The starting design is a helical, 81-residue minibinder set against a nuclear transport factor 2 family protein from Caulobacteraceae.

Target sequence: MEFDEIWALEKSLWLGGPDAYAGLLHPRCLMAFAEMGVLGVEAVIESLTGPRWQAVTPSDIVIAQAANDLIVFGYRASAERADAPPYRCVCTSTYLRSGDRWLVVQHQQSAEA

Starting design: MNAAERIAAVAYEAGGEFPRLADELERAYERWVREGTPEARRRLRDVLREIEERAREAGERLYKAVKADVIYLMVHPGVAQ

Predicted structure:
Amino acid sequence: MEFDEIWALEKSLWLGGPDAYAGLLHPRCLMAFAEMGVLGVEAVIESLTGPRWQAVTPSDIVIAQAANDLIVFGYRASAERADAPPYRCVCTSTYLRSGDRWLVVQHQQSAEA
Amino acid sequence: MNAAERIAAVAYEAGGEFPRLADELERAYERWVREGTPEARRRLRDVLREIEERAREAGERLYKAVKADVIYLMVHPGVAQ
């Protein structure tokens, strides 16, 4: 899978809300955040109670296809909301092919200072 | 209403020590938005954790009323507006 394709999927999790998550997350997905620990799909979707990021820029991109149906995506993110300092983090996401779709089964953010 | 304001509204209505925690939350949130420092973030996180813990102790209804907004503020460390 090319960068443009995987980034389009990943970007939707930064900019989109509950419907975007419901369409992209594998039912067994786990997401890790330093300040909250590990969250499952229901908790992540329920937590989308406020504005989403307005823009996100990736850098230091690494794409590793570990199997025909498994892609690991690593990147550094710079995310913005109105009138706020940008949020920067280092991320991984793991995508599993399910039929004709790629679904997220793992995501982690490691916040930078 | 942002996530911090929703938590505070719930906490004010709950009575007991929750109105004090609501005041602390609003001050911590305003400081975090204004300053954006690791220290202000740490204070905001600590207040959110206390509200979550005390709400869990007070009962499942109150806990469920604040949980989503607490998680939102914890996983979205930028300014929420």
């Amino acid at each position: 899978m090319e960068f443009d394709e995987i980034w389009a999927l990943e970007k939707s999790l930064w900019l989109g809300g509950p419907d975007a998550y419901a369409g992209l997350l594998h039912p067994r997905c786990l997401m890790a955040f330093a300040e909250m620990g590990v969250l499952g799909v229901e908790a992540v979707i329920e937590s989308l109670t406020g504005p989403r990021w307005q823009a996100v820029t990736p850098s230091d991109i690494v794409i590793a296809q570990a199997a025909n149906d498994l892609i690991v995506f690593g990147y550094r993110a710079s995310a913005e909301r109105a009138d706020a300092p940008p949020y920067r983090c280092v991320c991984t996401s793991t995508y599993l092919r399910s039929g004709d779709r790629w679904l997220v089964v793992q995501h982690q953010q490691s916040a930078e200072a | 209403m942002n996530a911090a304001e929703r938590i505070a509204a719930v906490a004010y209505e709950a009575g007991g020590e929750f109105p004090r925690l609501a005041d602390e939350l609003e001050r911590a949130y305003e400081r975090w938005v204004r300053e954006g420092t690791p220290e202000a973030r740490r204070r905001l996180r600590d207040v959110l954790r206390e509200i979550e813990e005390r709400a869990r102790e007070a009962g499942e209804r109150l806990y469920k009323a604040v949980k989503a907004d607490v998680i939102y503020l914890m996983v979205h460390p930028g300014v929420a507006q």

The binder's fourth helix lies along the target. Its Ile71, Met74 and Val75 gather around target Met36, while Asp69, Tyr72 and His76 form hydrogen bonds nearby. Arginines on the third helix face target Glu35, and Arg6 on the first reaches target Thr49. All structures and binding outcomes here are computed, not measured. Residues belong to the binder unless marked as the target's.

## Trial 1: Ala3 and Arg45

What comes of glycine in place of Ala3, which grazes target Thr49, and glutamate in place of Arg45, which forms a salt bridge with target Glu35?

Computed binding goes down, and the binder has no reliable placement. Glutamate may repel target Glu35, and glycine may loosen the first helix.

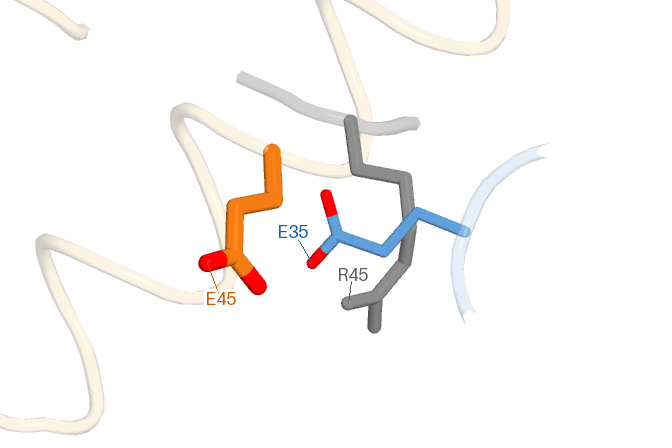
Glutamate in place of Arg45, overlaid on the earlier pose by target Glu35, with the old side chain gray, the new orange and the target blue. Dashes in these pictures mark polar contacts in a single prediction; a bond that most other predictions lack is treated as absent in the text.

## Trial 2: Ile71

Ile71 rests against target Met36 and Ser47. How does arginine fare in its place?

It ranks lower than the starting design, and its docking is uncertain. In this sequence, trading a compact hydrophobic group for a flexible, charged one may cost packing.

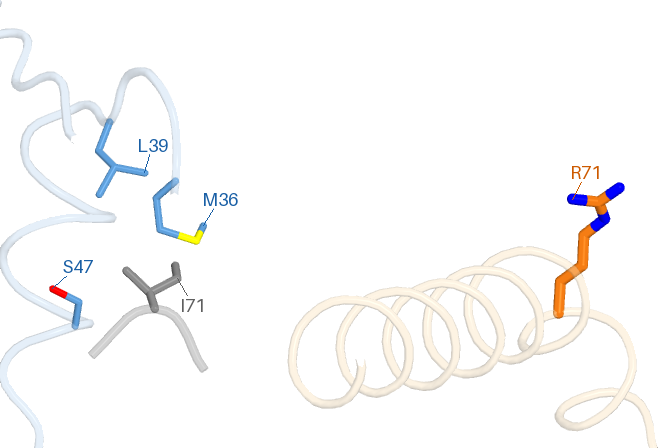
Arginine in place of Ile71, overlaid on the earlier pose by target Met36, Leu39 and Ser47.

## Trial 3: Glu52 and Val70

Do leucine in place of Glu52 and isoleucine in place of Val70 matter, when neither original steadily touches the target?

Computed binding goes up greatly, and both are carried forward. Neither new residue makes steady target contact, and Arg6 loses a hydrogen bond to target Thr49, so contacts do not explain the gain. The added hydrophobic bulk may stabilize the third and fourth helices.

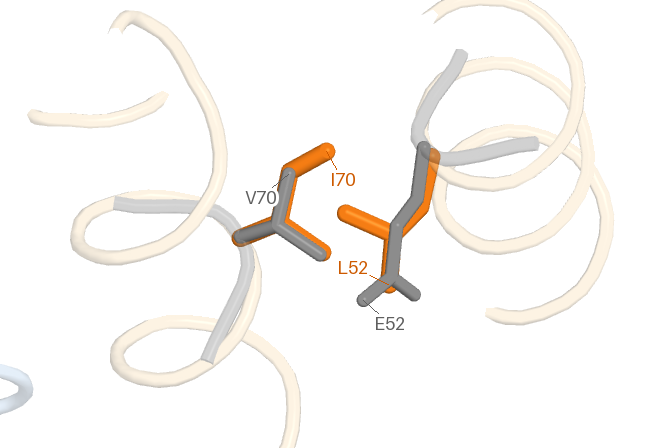
Leucine in place of Glu52 and isoleucine in place of Val70.

## Trial 4: His76

In the best design so far, the backbone of His76 hydrogen-bonds to target Arg81. What does tyrosine do in its place?

The variant is predicted to bind far worse. Tyrosine leans on target Leu48, while Tyr72 loses its hydrogen bond to target Arg81, suggesting that the larger ring disturbs its neighbors.

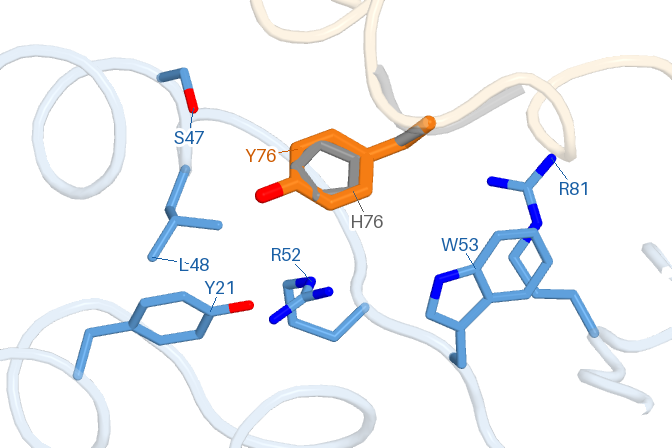
Tyrosine in place of His76, with target Leu48, Trp53 and Arg81.

## Trial 5: Ala28, Tyr63 and Ile71

What about leucine in place of Ala28, phenylalanine in place of Tyr63 and leucine in place of Ile71? Only Ile71 has steady partners, target Met36 and Ser47.

The combination ranks far lower and yields no trustworthy complex. Either the binder's internal packing or its fit to the target could be suffering.

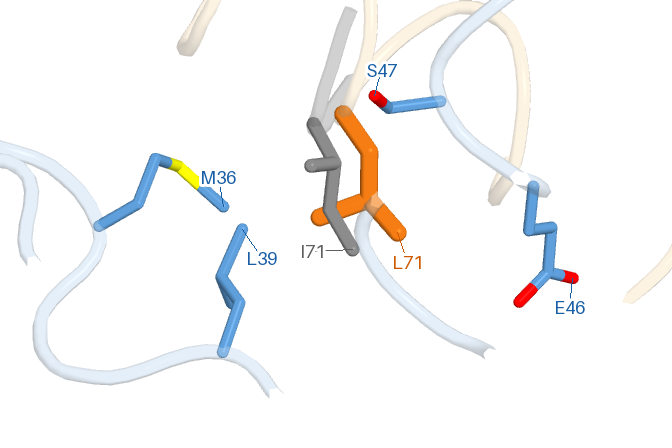
Leucine in place of Ile71, with target Met36, Leu39 and Ser47.

## Trial 6: Val79

Val79, in the binder's tail, lies against target Ala84 and Pro85. How does tyrosine serve in its place?

This replacement is predicted to be harmful. Tyrosine instead rests on target Arg81 and hydrogen-bonds to it through the backbone, apparently a poor exchange for valine's nonpolar contacts.

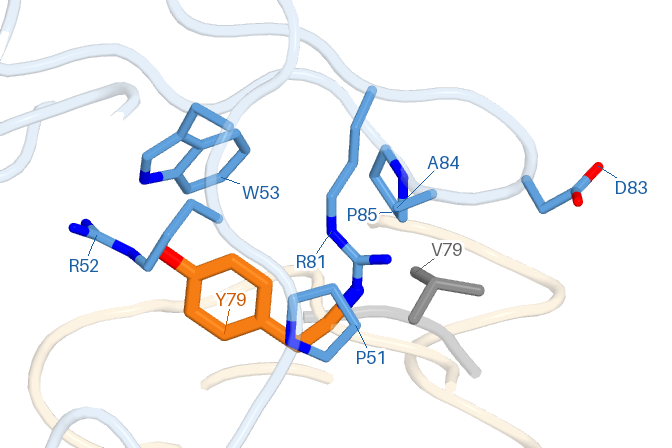
Tyrosine in place of Val79, with target Arg81, Ala84 and Pro85.

## Trial 7: Arg41, Tyr72 and Met74

Arg41 pairs with target Glu35, Tyr72 touches target Ser47, Gly50, Pro51 and Arg81, and Met74 covers target Glu35 and Met36. What follows from lysine, glycine and glutamine in their respective places?

Computed binding falls steeply, with no dependable placement. Losing the tyrosine's packing and hydrogen bonds is a plausible cause, though the replacements cannot be separated.

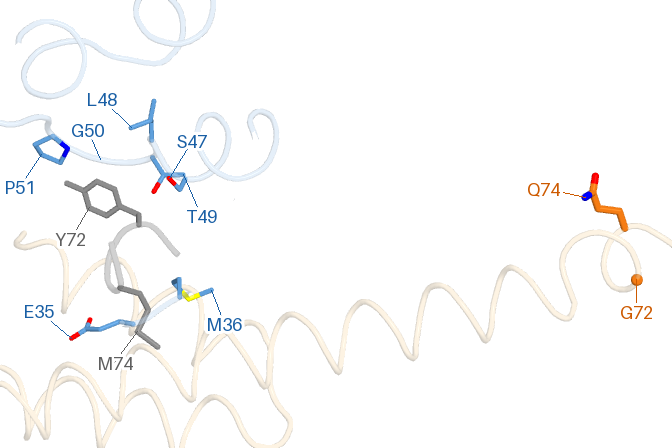
Glycine in place of Tyr72 and glutamine in place of Met74, overlaid on the earlier pose by target Met36 and Pro51.

## Trial 8: Ala68 and Pro77

Ala68 skims target Glu46, Ser47 and Thr49, and Pro77 meets target Arg81 and Tyr87. What happens with leucine in place of Ala68 and valine in place of Pro77?

The pair is predicted to be very harmful, leaving the docking unresolved. Leucine may crowd the target, or valine may reshape the helix end.

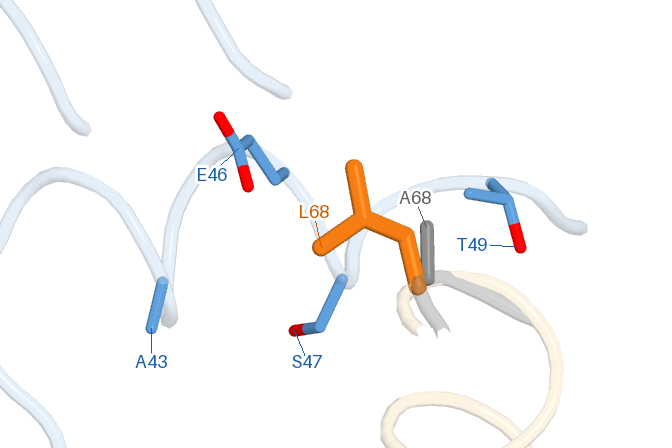
Leucine in place of Ala68, overlaid on the earlier pose by target Glu46, Ser47 and Thr49.

## Trial 9: Arg41, His76 and Gly78

How does the design respond to alanine in place of Arg41, glutamine in place of His76 and tyrosine in place of Gly78? Arg41 pairs with target Glu35, His76 bonds to target Arg81, and Gly78 brushes target Arg81, Ala84 and Pro85.

It ranks far lower and cannot be placed reliably. A lost salt bridge, a missing histidine ring or a crowded tail could each contribute.

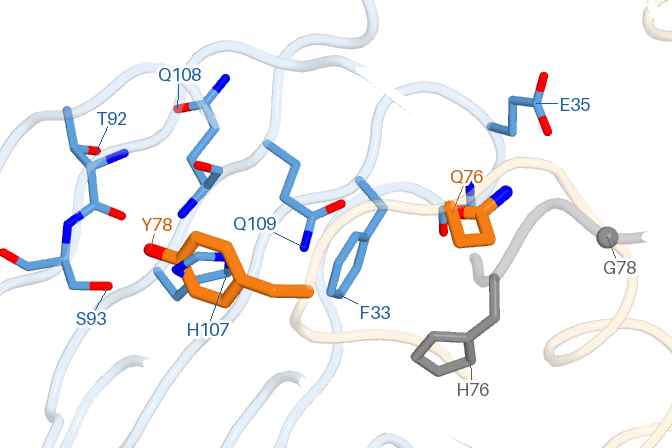
Tyrosine in place of Gly78 and glutamine in place of His76, overlaid on the earlier pose with target Phe33, Met36 and Gln109.

## Trial 10: Arg45 and Asp69

Arg45 leans on target Glu35, and Asp69 hydrogen-bonds to target Thr49. What is the effect of proline in place of Arg45 and asparagine in place of Asp69?

Predicted binding is far worse, and no convincing complex emerges. Proline lacks the backbone hydrogen that a helix needs and probably distorts the third helix; asparagine may also weaken the bond to the threonine.

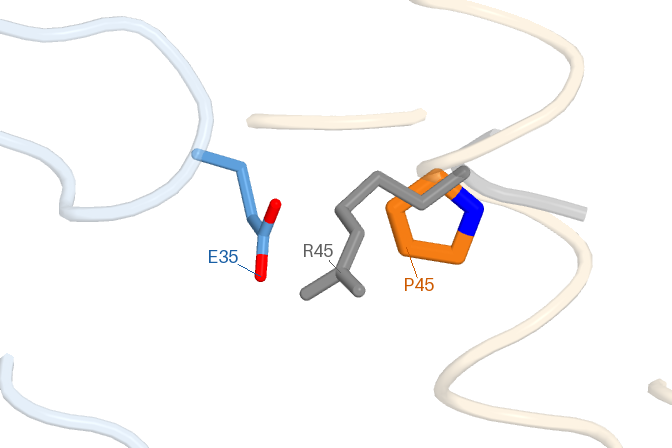
Proline in place of Arg45, with target Glu35.

## Trial 11: Gly36

Gly36 sits in a loop, without steady target contact. What does tyrosine bring in its place?

Computed binding drops sharply, and the binder's position is uncertain. The loop may need a backbone shape that glycine adopts most easily.

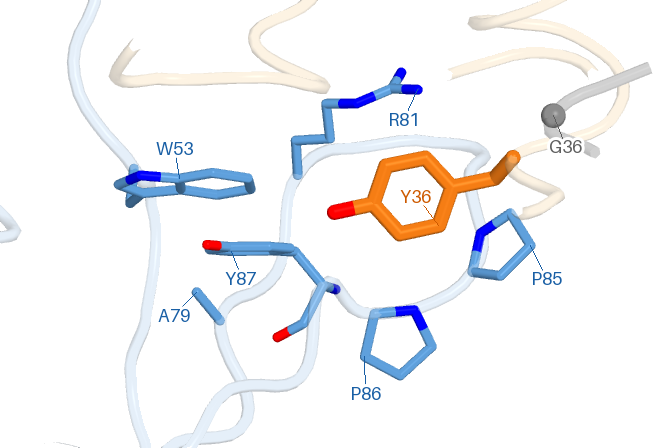
Tyrosine in place of Gly36, with target Pro85, Pro86 and Tyr87.

## Trial 12: Pro77

Pro77 rests on target Tyr87, and its backbone hydrogen-bonds to target Arg81. How does methionine do in its place?

It is predicted to bind far better and joins the best design so far. Methionine lies against target Trp53 and Arg81, and the binder shifts. Arg6 regains its bond to target Thr49, Arg49 takes over from Arg41 in the salt bridge to target Glu35, and Tyr72 trades packing on target Ser47 for target Pro51. A flexible hydrophobic side chain, or release from proline's rigidity, may let the whole interface settle.

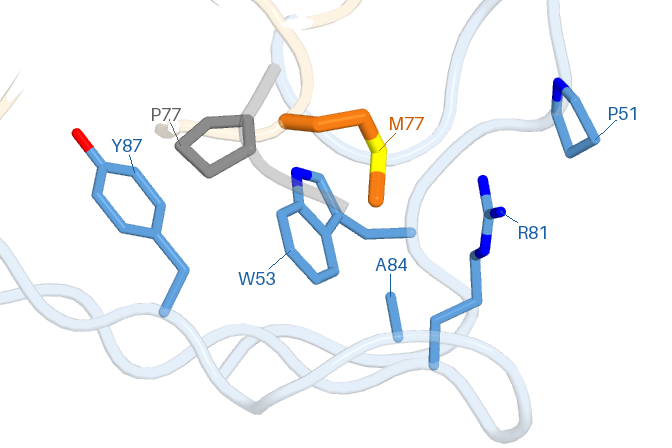
Methionine in place of Pro77, with target Trp53, Arg81 and Tyr87.

## Trial 13: Gly36

Gly36 now just reaches target Pro85. What if isoleucine takes its place?

The variant ranks far lower. Isoleucine contacts target Pro85 and Pro86, while Tyr72 gains packing against target Leu48 and Thr49 but loses its bond to target Arg81. As with tyrosine here, a bulky residue may strain the loop.

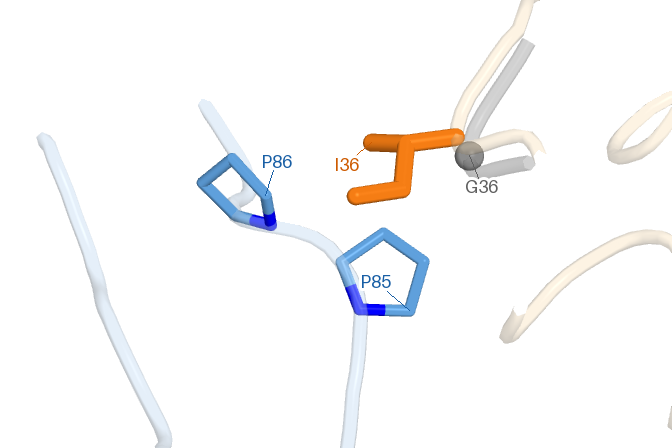
Isoleucine in place of Gly36, with target Pro85 and Pro86.

## Trial 14: Ala9, Ala14 and Glu53

What results from glutamate in place of Ala9, valine in place of Ala14 and arginine in place of Glu53, all without steady target contact?

Together they are predicted to be very harmful. The new residues stay off the interface, yet Asp69 loses its bond to target Thr49 and Met77 leaves target Trp53, while the second helix gains contact with target Asp83 and Ala84. Altered packing within the binder may be tilting it.

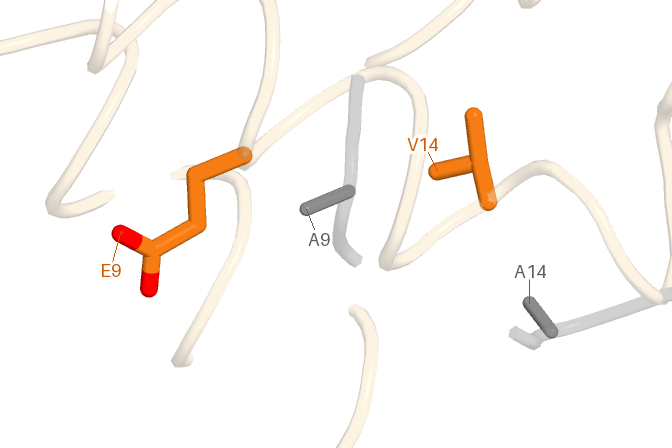
Glutamate in place of Ala9 and valine in place of Ala14, with the old binder overlaid on the new pose.

## Trial 15: Arg49, Met74 and Gln81

Arg49 pairs with target Glu35, Met74 touches target Met36, and Gln81 meets target Ala111. How do tyrosine, asparagine and arginine fare in their respective places?

Computed binding goes far down, with no credible docking. Loss of the salt bridge or of methionine's hydrophobic contact could be responsible, though neither is tested alone.

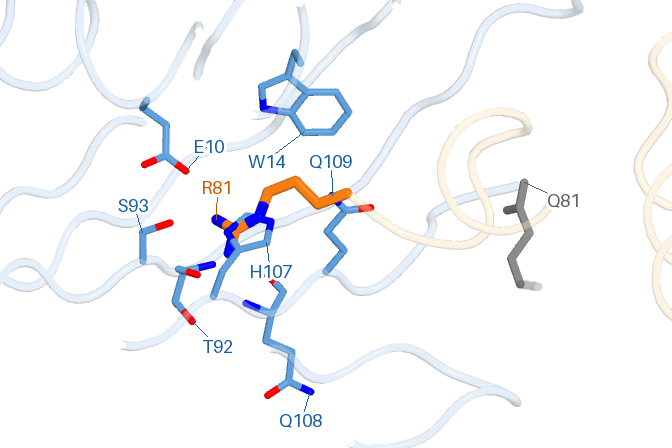
Arginine in place of Gln81, overlaid on the earlier pose with target Glu10, Trp14 and Gln109.

## Trial 16: Ile71 and Met74

Ile71 and Met74 both touch target Met36, and Ile71 also meets target Ser47. What about tryptophan in place of Ile71 and tyrosine in place of Met74?

The design is predicted to bind worse. The rings keep those partners and add target Ala43 and Glu35, respectively, but Val75 leaves target Met36 and Arg6 loses a bond to target Thr49. Their bulk may push other contacts apart.

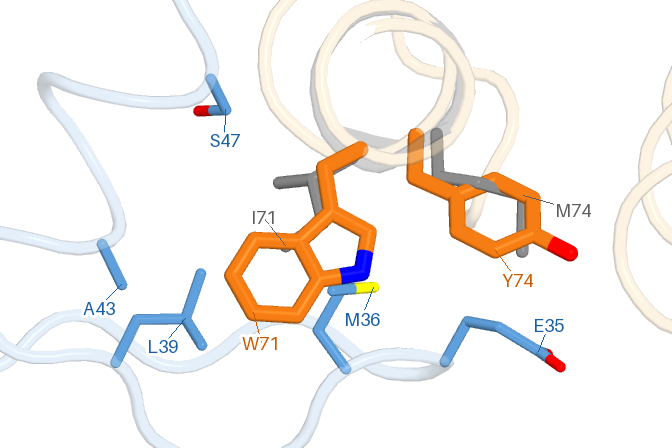
Tryptophan in place of Ile71 and tyrosine in place of Met74, with target Glu35, Met36 and Ala43.

## Trial 17: Val33, Lys67 and Ile71

Val33 grazes target Asp83 and Pro85, Lys67 has no steady target partner, and Ile71 touches target Met36 and Ser47. What comes of leucine, isoleucine and arginine in their respective places?

The variant ranks higher, and all three are kept. Leu33 meets target Ala84, and Arg71 stretches across target Met36, Leu39 and Ser47. Ile70, Met74 and Ala80 gain contact with target Met36, Glu35 and Ala34, respectively, while His76 leaves target Tyr21 and Val44, and Met77 leaves target Trp53. Arginine alone ranks lower in trial 2, so either its effect depends on the surrounding sequence or its companions outweigh it.

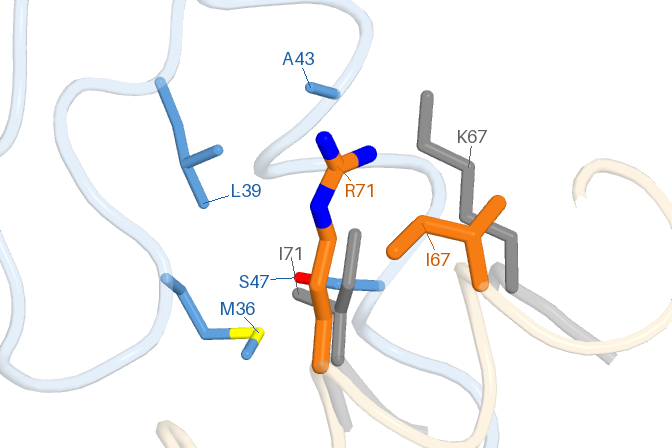
Arginine in place of Ile71 and isoleucine in place of Lys67, with target Met36, Leu39 and Ser47.

## Trial 18: Ala68 and His76

Ala68 skims target Glu46, Ser47 and Thr49, while His76 touches target Leu48 and hydrogen-bonds to target Ser47 and Trp53. What follows from histidine in place of Ala68 and glycine in place of His76?

Predicted binding is far worse, and the complex is poorly defined. Histidine may not fit at position 68, while glycine removes the ring's contacts and may fray the helix.

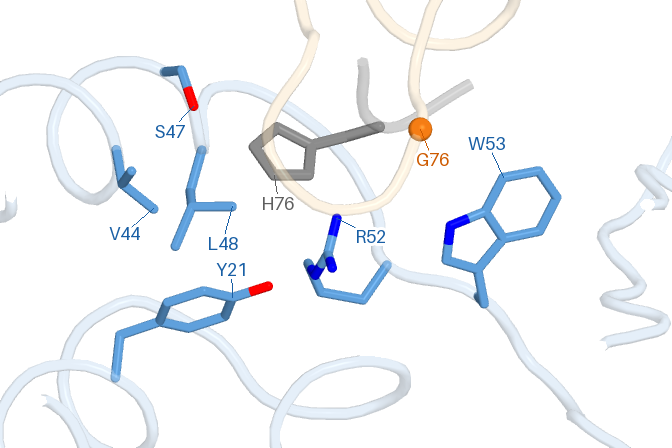
Glycine in place of His76, with target Ser47, Leu48 and Trp53.

## What the predictions favor

The best design overall comes from trial 17. It ranks far higher than the start, has a confidently predicted interface, and carries Leu33, Leu52, Ile67, Ile70, Arg71 and Met77.

Final design: MNAAERIAAVAYEAGGEFPRLADELERAYERWLREGTPEARRRLRDVLREILERAREAGERLYKAVIADIRYLMVHMGVAQ

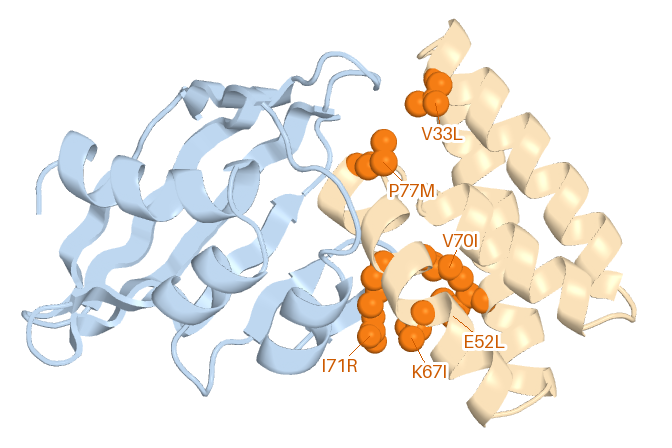
The final complex, with the target pale blue, the binder pale orange and side chains that differ from the start as orange spheres.

The predictions favor an interface carried by the fourth helix. Hydrophobic Ile70, Met74 and Val75 surround target Met36, joined in this sequence by the long side chain of Arg71. Tyr72 and His76 offer rings that both pack and hydrogen-bond along target Ser47 to Trp53, with Tyr72 also reaching target Arg81. Arg6 and Asp69 supply hydrogen bonds to target Thr49, and arginines at 45 and 49 complement target Glu35. Methionine is favored over proline at 77, as is the pairing of Leu52 with Ile70, perhaps for how they shape and seat the binder.

The predictions argue against bulky residues at 36, tyrosine at 76 or 79, and paired aromatic rings at 71 and 74. Less certainly, since these come with other replacements, they disfavor larger residues at 68, glycine at 72 or 76, polar amides at 74, and glutamate or proline at 45. Added contacts alone do not ensure better computed binding when they displace existing ones.